Client: A tryptophan on a strand sits among the helices and loops of this site, on a rhodanese domain-containing protein from Nocardioides.

The target sequence: MSLEDRRDAAPARRVTADDVTDAVLCGSWVIDLRDRQRYAEAHVPGTVNVEWSADFATYVGWLVPWHDDIVLLSDSPDLLEPALRDLARIGIDGVGTHVLSPEPPPASYRRVEWADYLAADPAHRRVLVDVRDADEHERAHLPGAIHVPLHDVERIGPTLPSGELWVHCRSGRTAAVAASLFQRLGRAVVHIDDRWDRVADRAVPHGSRAA

The starting nanobody: EVQLVESGGGVVQPGGSLRLSCAASGFTIRRAPMYWYRQAAGIERELIASITRRGSIYYVDSVKGRFTISRDNSENTMYLQMNSLRAEDTGLYYCARVHYEKFLSSSGDILDNLYWGQGTLVTVSS

The two are predicted to dock like this:
């Protein structure tokens, strides 16, 4: 019999929209489970997007240290139970839940493809951010890309140069999480939701200057 | 309403020390990302230190080793301990917090997305 058998897991609690606002203002983790396309179009300010997937708990485990309070948002209750189960598997309980109303929340950011990045005016103040692993960045990255692994976003985000952060990864999935984290830190963001393969032929593995 | 009030600025000789305070109201600073900025005359505000949700700390290179950021959740106050002060540290010091209602700012600059205090003046002179 383990120590967990002597401590009952704290049950999930439904919370109100005002509770969500309070959680954001207190710096608690408010995690929106909706897919990255719907999140980019409209979301609650100060939240983090971790779309529901088999990798959900892995992302949460990387982001949320120890027993920090967590609130989950979804546009339907169908996703809340499996998300709660996956969090319980990694020792996270007492989670708040809230189902979003149909009225779209006020925050947004652009979600684009590599073609849009390549077409953008180079005089426009923008900062390309690569959130892939260090090995991937070192092997090949676009000129001027700043490497910020997902686990460093909170530490590094406020220190990045002025301008819009154009955030990419290998497939666009991790970049969605990172884009929401950067925006939560007060940075303006654009999510590059596209495959690295589309621009790999423009990469510079040697002699490139890291930012 | 969200308010930040800086204090602890003053006149000090080079090599001296000051401790700045940022008293917060309208939100709990526990786990909230918080920032210290400074502004010298004729220069844009620059980030000098920050503390993340998890308590991880960043310093710009020019203050690293001399300045220490901390917070006291029971007092709802963030601090900046400044040691070994130099003439180039002279300026207005601001604490800041993300203004979550401003995510749609067209400028895209972090400076437009923060709540600011009124600042506290630090003067380092012989």
């Amino acid at each position: 019999m383990s120590l967990e058998d002597r401590r009952d897991a704290a049950p999930a609690r439904r919370v109100t929209a005002d509770d969500v606002t309070d959680a954001v203002l207190c710096g608690s983790w408010v995690i929106d489970l909706r897919d990255r396309q719907r999140y980019a179009e409209a979301h609650v300010p100060g939240t983090v997007n971790v779309e529901w997937s088999a990798d959900f708990a892995t992302y949460v485990g990387w982001l949320v240290p120890w027993h920090d309070d967590i609130v989950l948002l979804s546009d339907s209750p169908d996703l809340l139970e499996p998300a709660l189960r996956d969090l319980a598997r990694i020792g996270i309980d007492g989670v708040g839940t809230h189902v979003l109303s149909p009225e779209p929340p006020p925050a947004s950011y652009r979600r684009v493809e590599w073609a849009d990045y390549l077409a953008a005016d180079p005089a426009h103040r923008r900062v390309l951010v690569d959130v892939r692993d260090a090995d991937e960045h070192e092997r090949a990255h676009l000129p001027g890309a700043i490497h910020v692994p997902l686990h460093d976003v909170e530490r590094i985000g406020p220190t990045l140069p002025s301008g819009e952060l154009w955030v990419h990864c290998r497939s666009g999935r991790t970049a969605a999480v990172a884009a929401s984290l950067f925006q939560r830190l007060g940075r303006a963001v654009v999510h590059i939701d596209d495959r690295w393969d589309r621009v790999a032929d423009r990469a510079v593995p040697h002699g490139s200057r890291a930012a | 309403e969200v308010q930040l009030v800086e204090s602890g600025g003053g006149v000090v000789q080079p090599g001296g020390s000051l401790r700045l305070s940022c008293a917060a109201s309208g939100f709990t600073i526990r786990r909230a990302p918080m920032y210290w900025y400074r502004q010298a005359a004729g220069i844009e505000r620059e980030l000098i230190a920050s503390i993340t949700r998890r308590g991880s700390i960043y310093y710009v290179d020019s203050v690293k080793g001399r300045f220490t950021i901390s917070r006291d959740n029971s007092e709802n106050t963030m601090y900046l301990q400044m040691n070994s002060l130099r003439a180039e540290d002279t300026g207005l010091y601001y604490c800041a917090r993300v203004h979550y209602e401003k995510f749609l700012s067209s400028s895209g600059d972090i400076l437009d997305n923060l709540y600011w205090g009124q600042g506290t003046l630090v003067t380092v002179s012989s």

Consultant: That is the target's W29. Every structure and outcome here is computed, and nothing is measured. Swaps are always in the nanobody, and the partners they touch belong to the target. Each mutant is built on the best design so far and compared with it.

Client: What about R30F and R31L in CDR1? R30 grazes C26, and R31 rests on G27.

Consultant: The mutant ranks far worse and has no reliable pose. Losing two positive charges near the target's D68 and D69 may be why.

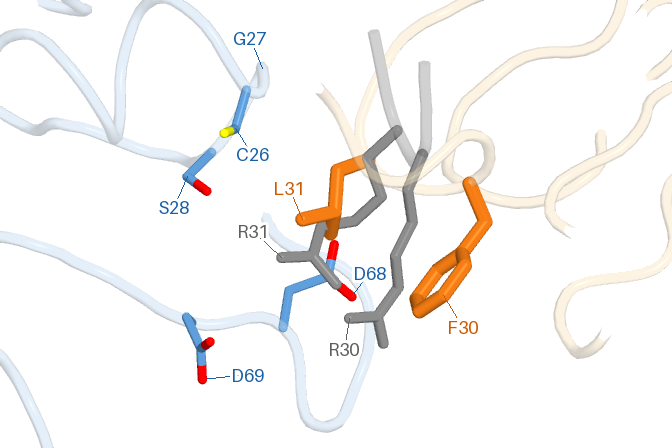
R30F and R31L near target G27, D68 and D69, with old side chains gray, new ones orange and target residues blue. In every panel, a dashed line is a polar contact in that particular model; the description keeps to bonds found in a majority of the models.

Client: And L104P with I110P in CDR3? L104 has no lasting contact, while I110 lies against P158 and R187.

Consultant: It scores below the start, with its placement uncertain. Two prolines may constrain the loop awkwardly or cost the isoleucine's packing.

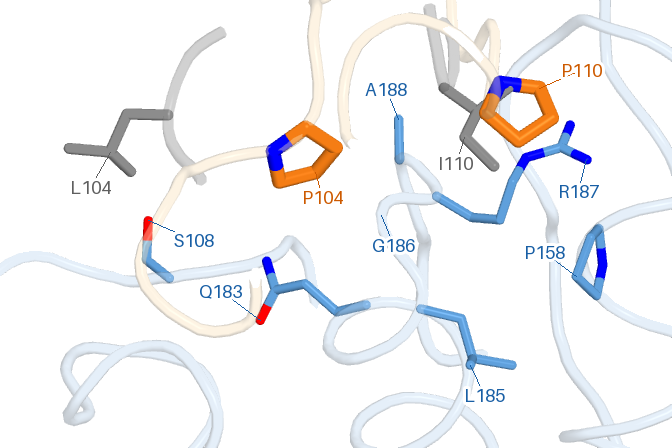
L104P and I110P near target P158 and R187.

Client: F27M, P33L and N113D? F27 brushes L25, P33 brushes L185, and N113 hydrogen-bonds to the G186 backbone.

Consultant: This underperforms badly in silico, and no clear pose emerges. Aspartate lacks asparagine's side-chain hydrogen-bond donor, though any of the three could be responsible.

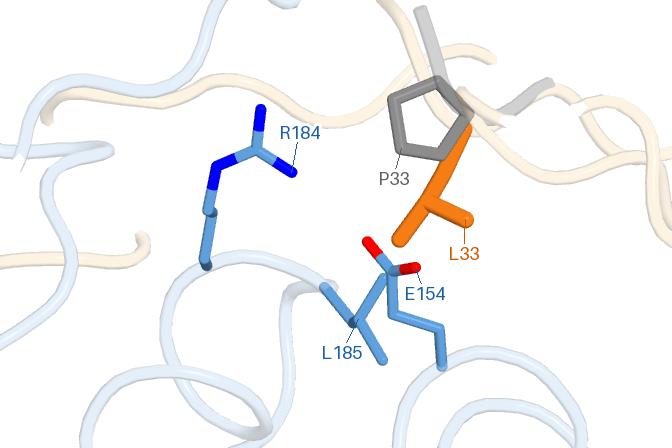
P33L overlaid on the earlier pose, near target E154 and L185.

Client: How about R53I, L104Y and I110Y? In CDR2, R53 lies against W29, forms a salt bridge with E154 and bonds to the G27 and S28 backbone.

Consultant: It ranks worse. I53 still meets W29 and E154, Y104 reaches Q183, and Y110 keeps only R187. The lost salt bridge and P158 packing probably outweigh the gains.

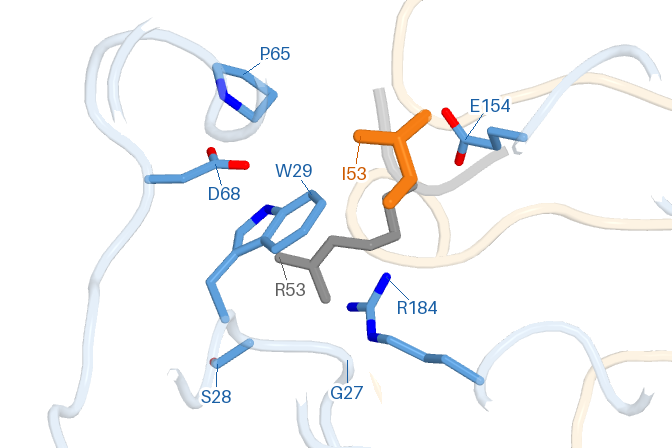
R53I beside target W29 and E154.

Client: Take Y35F, R97Y and Y100A. Y35 and R97 bond to the backbone of L185 and L25 respectively, and Y100 touches V24, P45, G46 and R184.

Consultant: That scores far below the start, without a dependable pose. Disrupting both bonds while removing a large ring may strip away too much.

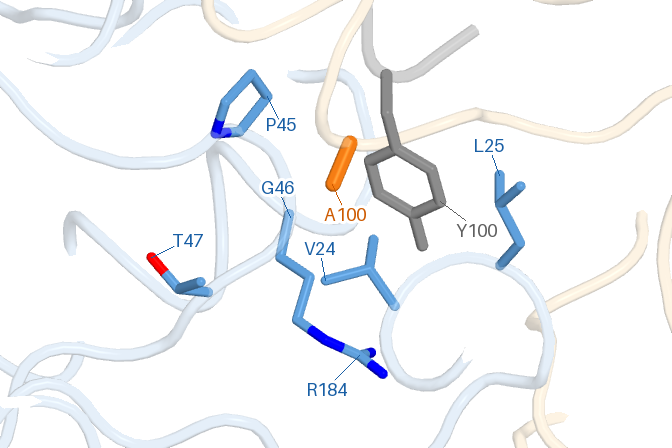
Y100A overlaid on the earlier pose, near target V24, P45 and R184.

Client: What of R53N, D109H and I110Y? Besides the E154 salt bridge and P158 packing, this involves D109, which skims S162.

Consultant: It underperforms in silico. N53 hardly reaches W29 or E154, H109 has no stable partner, and Y110 again misses P158. Asparagine seems a poor substitute for a long, charged arginine, but I110Y confounds both mutants at position 53.

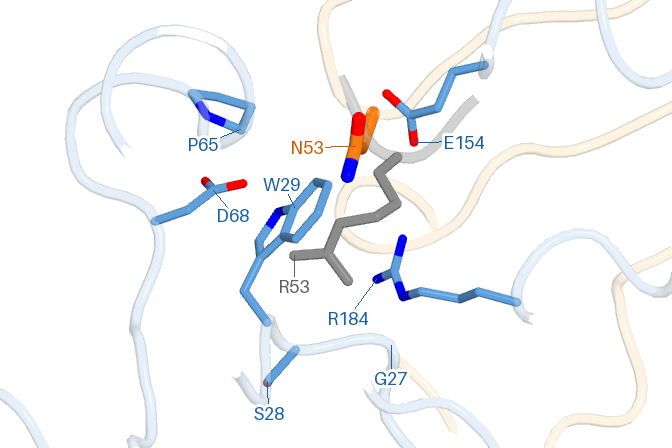
R53N beside target W29, E154 and R184.

Client: A32F, F103L and D109N? A32 and D109 make only glancing contacts, while F103 sits against P45, A107 and Q183.

Consultant: This ranks better, and all three carry forward. F32 covers C26 and G27, L103 meets R184, and N109 grazes G186. Binder R30 gains a salt bridge with D68, and R54 gains backbone bonds. A ring lying over glycine plausibly helps, though it isn't tested alone.

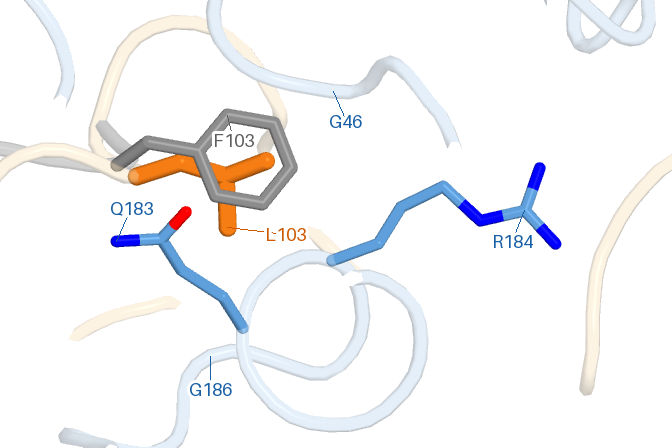
F103L near target Q183 and R184, with the old binder overlaid on the new pose.

Client: What happens with F32A and R54G? F32 covers C26 and G27, and R54 bonds to the backbone of W62, L63 and V64.

Consultant: It scores far below the best design so far. A32 loses steady contact and G54 just brushes P65, so the small residues presumably leave both patches unfilled.

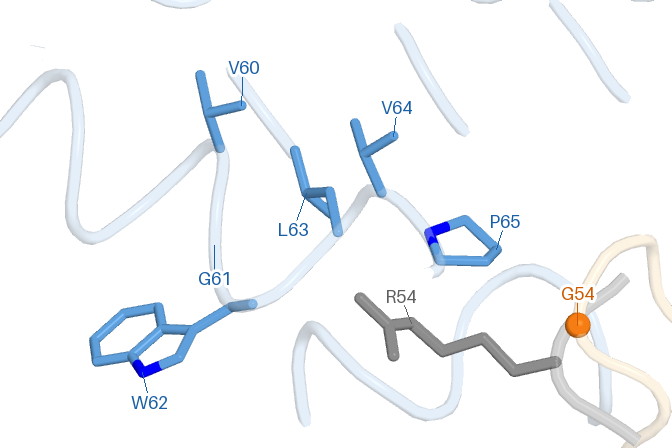
R54G beside target W62, L63, V64 and P65.

Client: And R53W with Y100W? R53 pairs with E154, and Y100 now touches V24 and R184.

Consultant: The pair ranks far worse. Both tryptophans pack, and W53 hydrogen-bonds to E154, but the salt bridge goes and binder R54 loses V64 and P65. Bulk may replace charge poorly here.

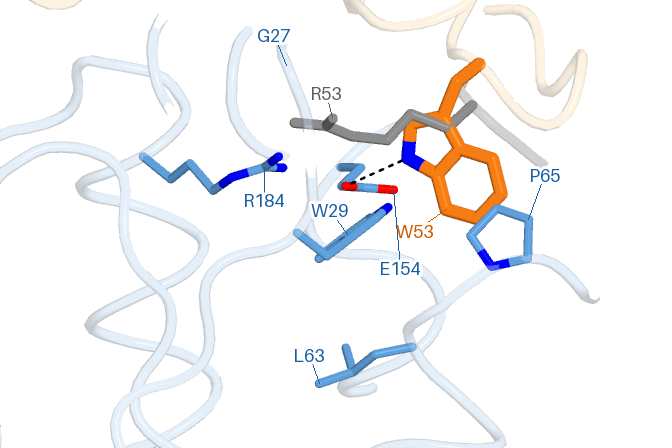
R53W beside target W29, P65 and E154.

Client: Y35R and R54T? Y35 rests on P158, and R54 holds the backbone from W62 to V64.

Consultant: It ranks about level, so neither is kept. R35 retains P158 and bonds to the L185 backbone, while T54 keeps only P65. Either R54's bonds are dispensable or new contacts compensate.

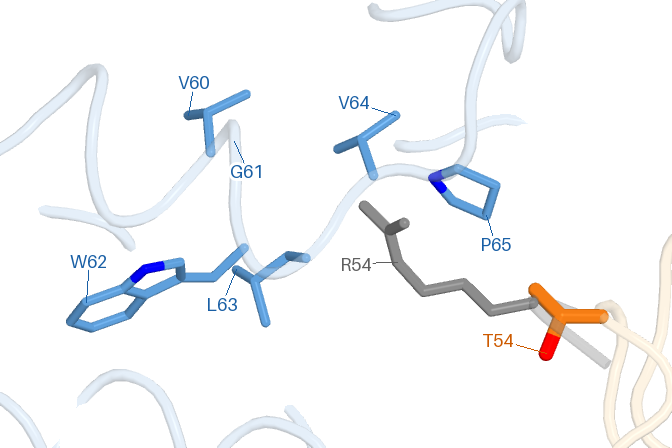
R54T beside target W62, V64 and P65.

Client: Consider S50D, L103Q and N113Y. S50 skims R155, L103 meets R184, and N113 bonds to G186.

Consultant: This underperforms heavily in silico and cannot be placed with confidence. Tyrosine might crowd target G186, but the contacts offer no firm explanation.

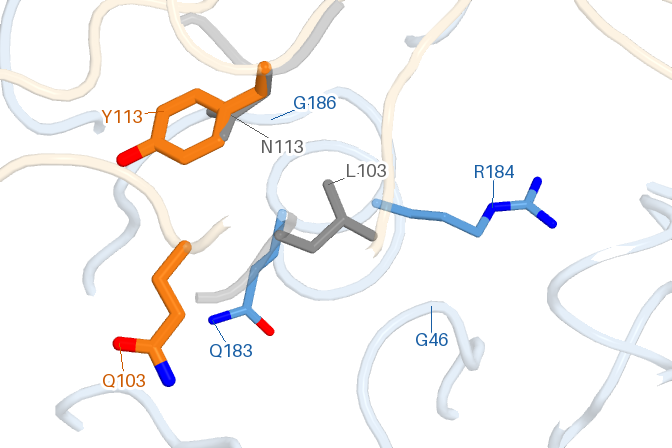
L103Q and N113Y overlaid on the earlier pose, near target R184 and G186.

Client: Y35R, S50T and L103E, where the old residues face P158, R155 and R184?

Consultant: It ranks far worse, with no trustworthy pose. Y35R is tolerated alongside R54T, which casts suspicion on the others. With L103Q, this hints that position 103 prefers a nonpolar side chain.

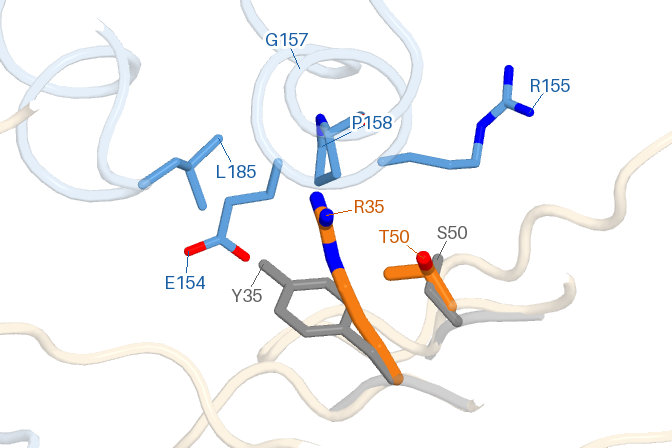
Y35R and S50T overlaid on the earlier pose, near target R155 and P158.

Client: How do S50E, E101L and L104K fare? S50 scarcely reaches R155, E101 touches L25, and L104 now touches P45 and P106.

Consultant: They outperform the best design so far in silico and are kept. E50 packs against R155, L101 stays on L25, and K104 keeps P106 while bonding backbone to backbone with S108. An acid near arginine and leucine against leucine both look suitable, but the credit is shared.

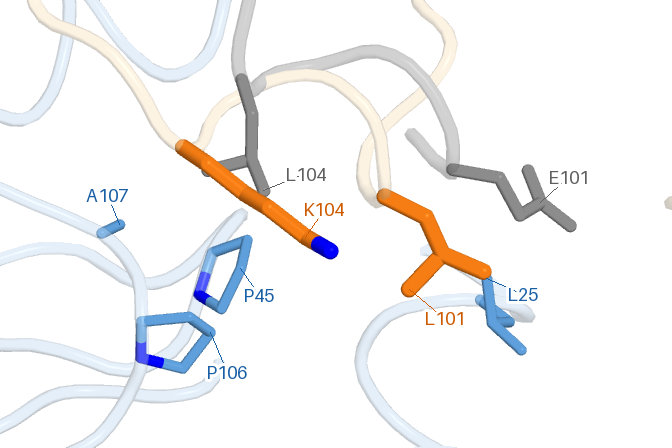
E101L and L104K near target L25, P45 and P106.

Client: R30K, R31Y and Y35E? The arginines form salt bridges with D68 and D69, and Y35 lies on P158.

Consultant: That scores far below, and its pose is unresolved. Likely costs are the lost D69 pairing and an acid placed against proline.

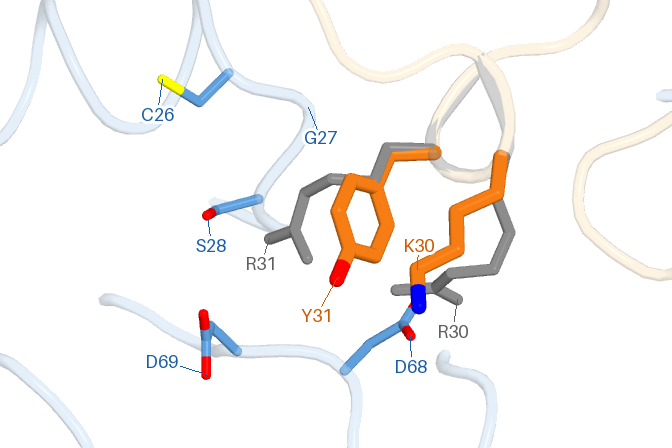
R30K and R31Y overlaid on the earlier pose, near target D68 and D69.

Client: What about Y100P and K104P? Y100 contacts V24, G46 and R184, and K104 contacts P106 and S108.

Consultant: The mutant ranks better, and both stay. P100 lies on V24 and L25, with a backbone bond to G46. P104 shifts onto Q183, G186, R187 and A188, although binder N113 loses its G186 bond. The prolines may preshape CDR3, so the earlier proline pair's result could reflect I110P or the different surrounding sequence.

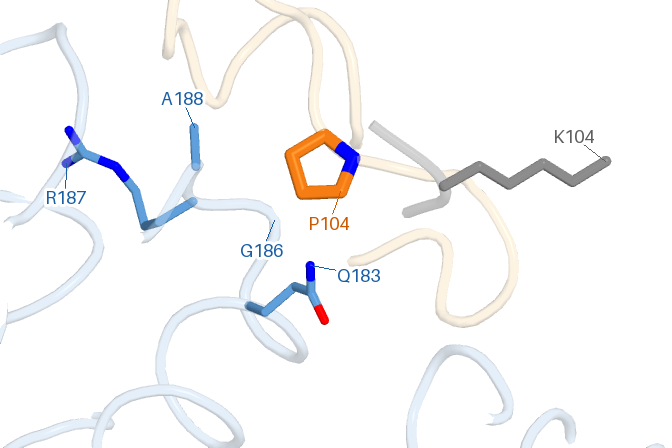
K104P near target Q183, G186, R187 and A188, with the old binder overlaid on the new pose.

Client: F32Y and P104G? F32 covers C26 and G27, and P104 occupies that patch around G186.

Consultant: It underperforms sharply in silico. Y32 keeps its packing and adds bonds to the V24, L25 and G27 backbone, while G104 makes only faint contact. Glycine may loosen the loop, or burying the hydroxyl may cost more than its bonds repay.

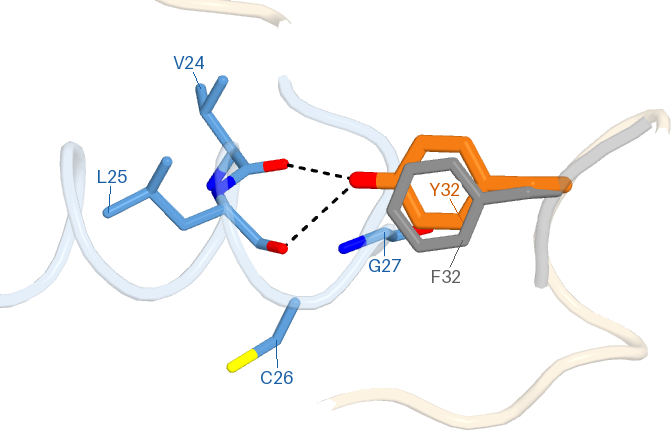
F32Y beside target V24, L25, C26 and G27.

Client: And F32R, R54I and Y58S? F32 sits on C26 and G27, R54 holds its backbone stretch, and Y58 touches T159.

Consultant: This ranks far worse, with no convincing pose. Giving up two aromatic contacts and R54's bonds together is a plausible cause.

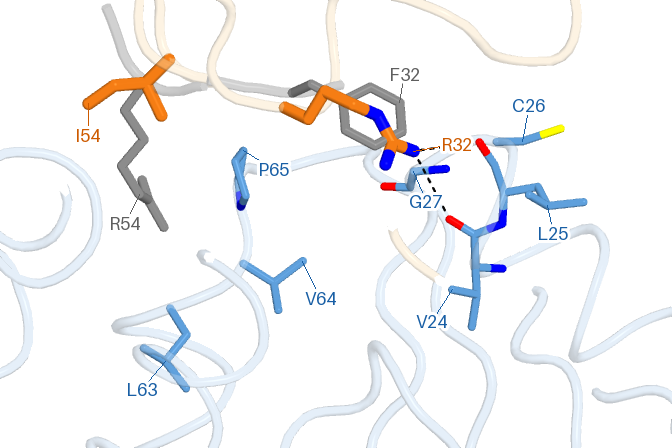
F32R and R54I overlaid on the earlier pose, near target C26, G27 and V64.

Client: Which design is best overall?

Consultant: The one carrying A32F, S50E, Y100P, E101L, F103L, L104P and D109N. It scores far above the start, with a confidently predicted interface.

Its sequence: EVQLVESGGGVVQPGGSLRLSCAASGFTIRRFPMYWYRQAAGIERELIAEITRRGSIYYVDSVKGRFTISRDNSENTMYLQMNSLRAEDTGLYYCARVHPLKLPSSSGNILDNLYWGQGTLVTVSS

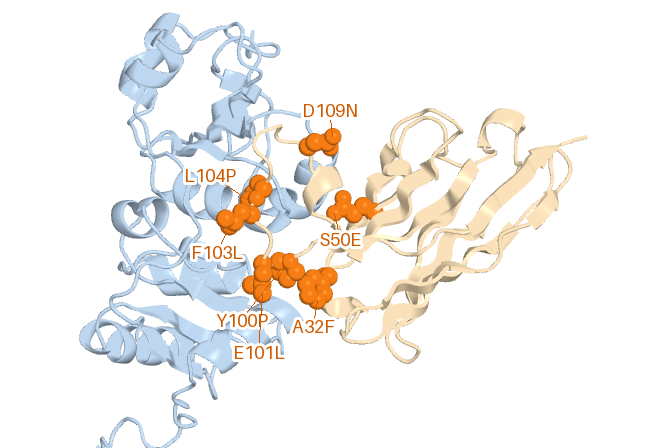
The final complex, with the target pale blue, the binder pale orange and side chains that differ from the start as orange spheres.

Client: So what does this target want from a binder?

Consultant: The predictions favor arginines at binder positions 30, 31 and 53, facing target D68, D69 and E154, with R53 also lying against W29. They favor phenylalanine at 32 over C26 and G27, and glutamate at 50 beside R155. Binder Y35 and I110 cover P158, and R54 bonds to target backbone, though Y35R with R54T is tolerated.

In CDR3, they favor prolines at 100 and 104 and leucines at 101 and 103, together covering target V24, L25, P45 and the loop around G186, where binder N113 also sits.

They disfavor mutants that remove the salt-bridging arginines, make 103 polar, replace I110 or N113, or put glycine at 54 or 104. Because every mutant combines swaps, each preference at a single position remains an inference.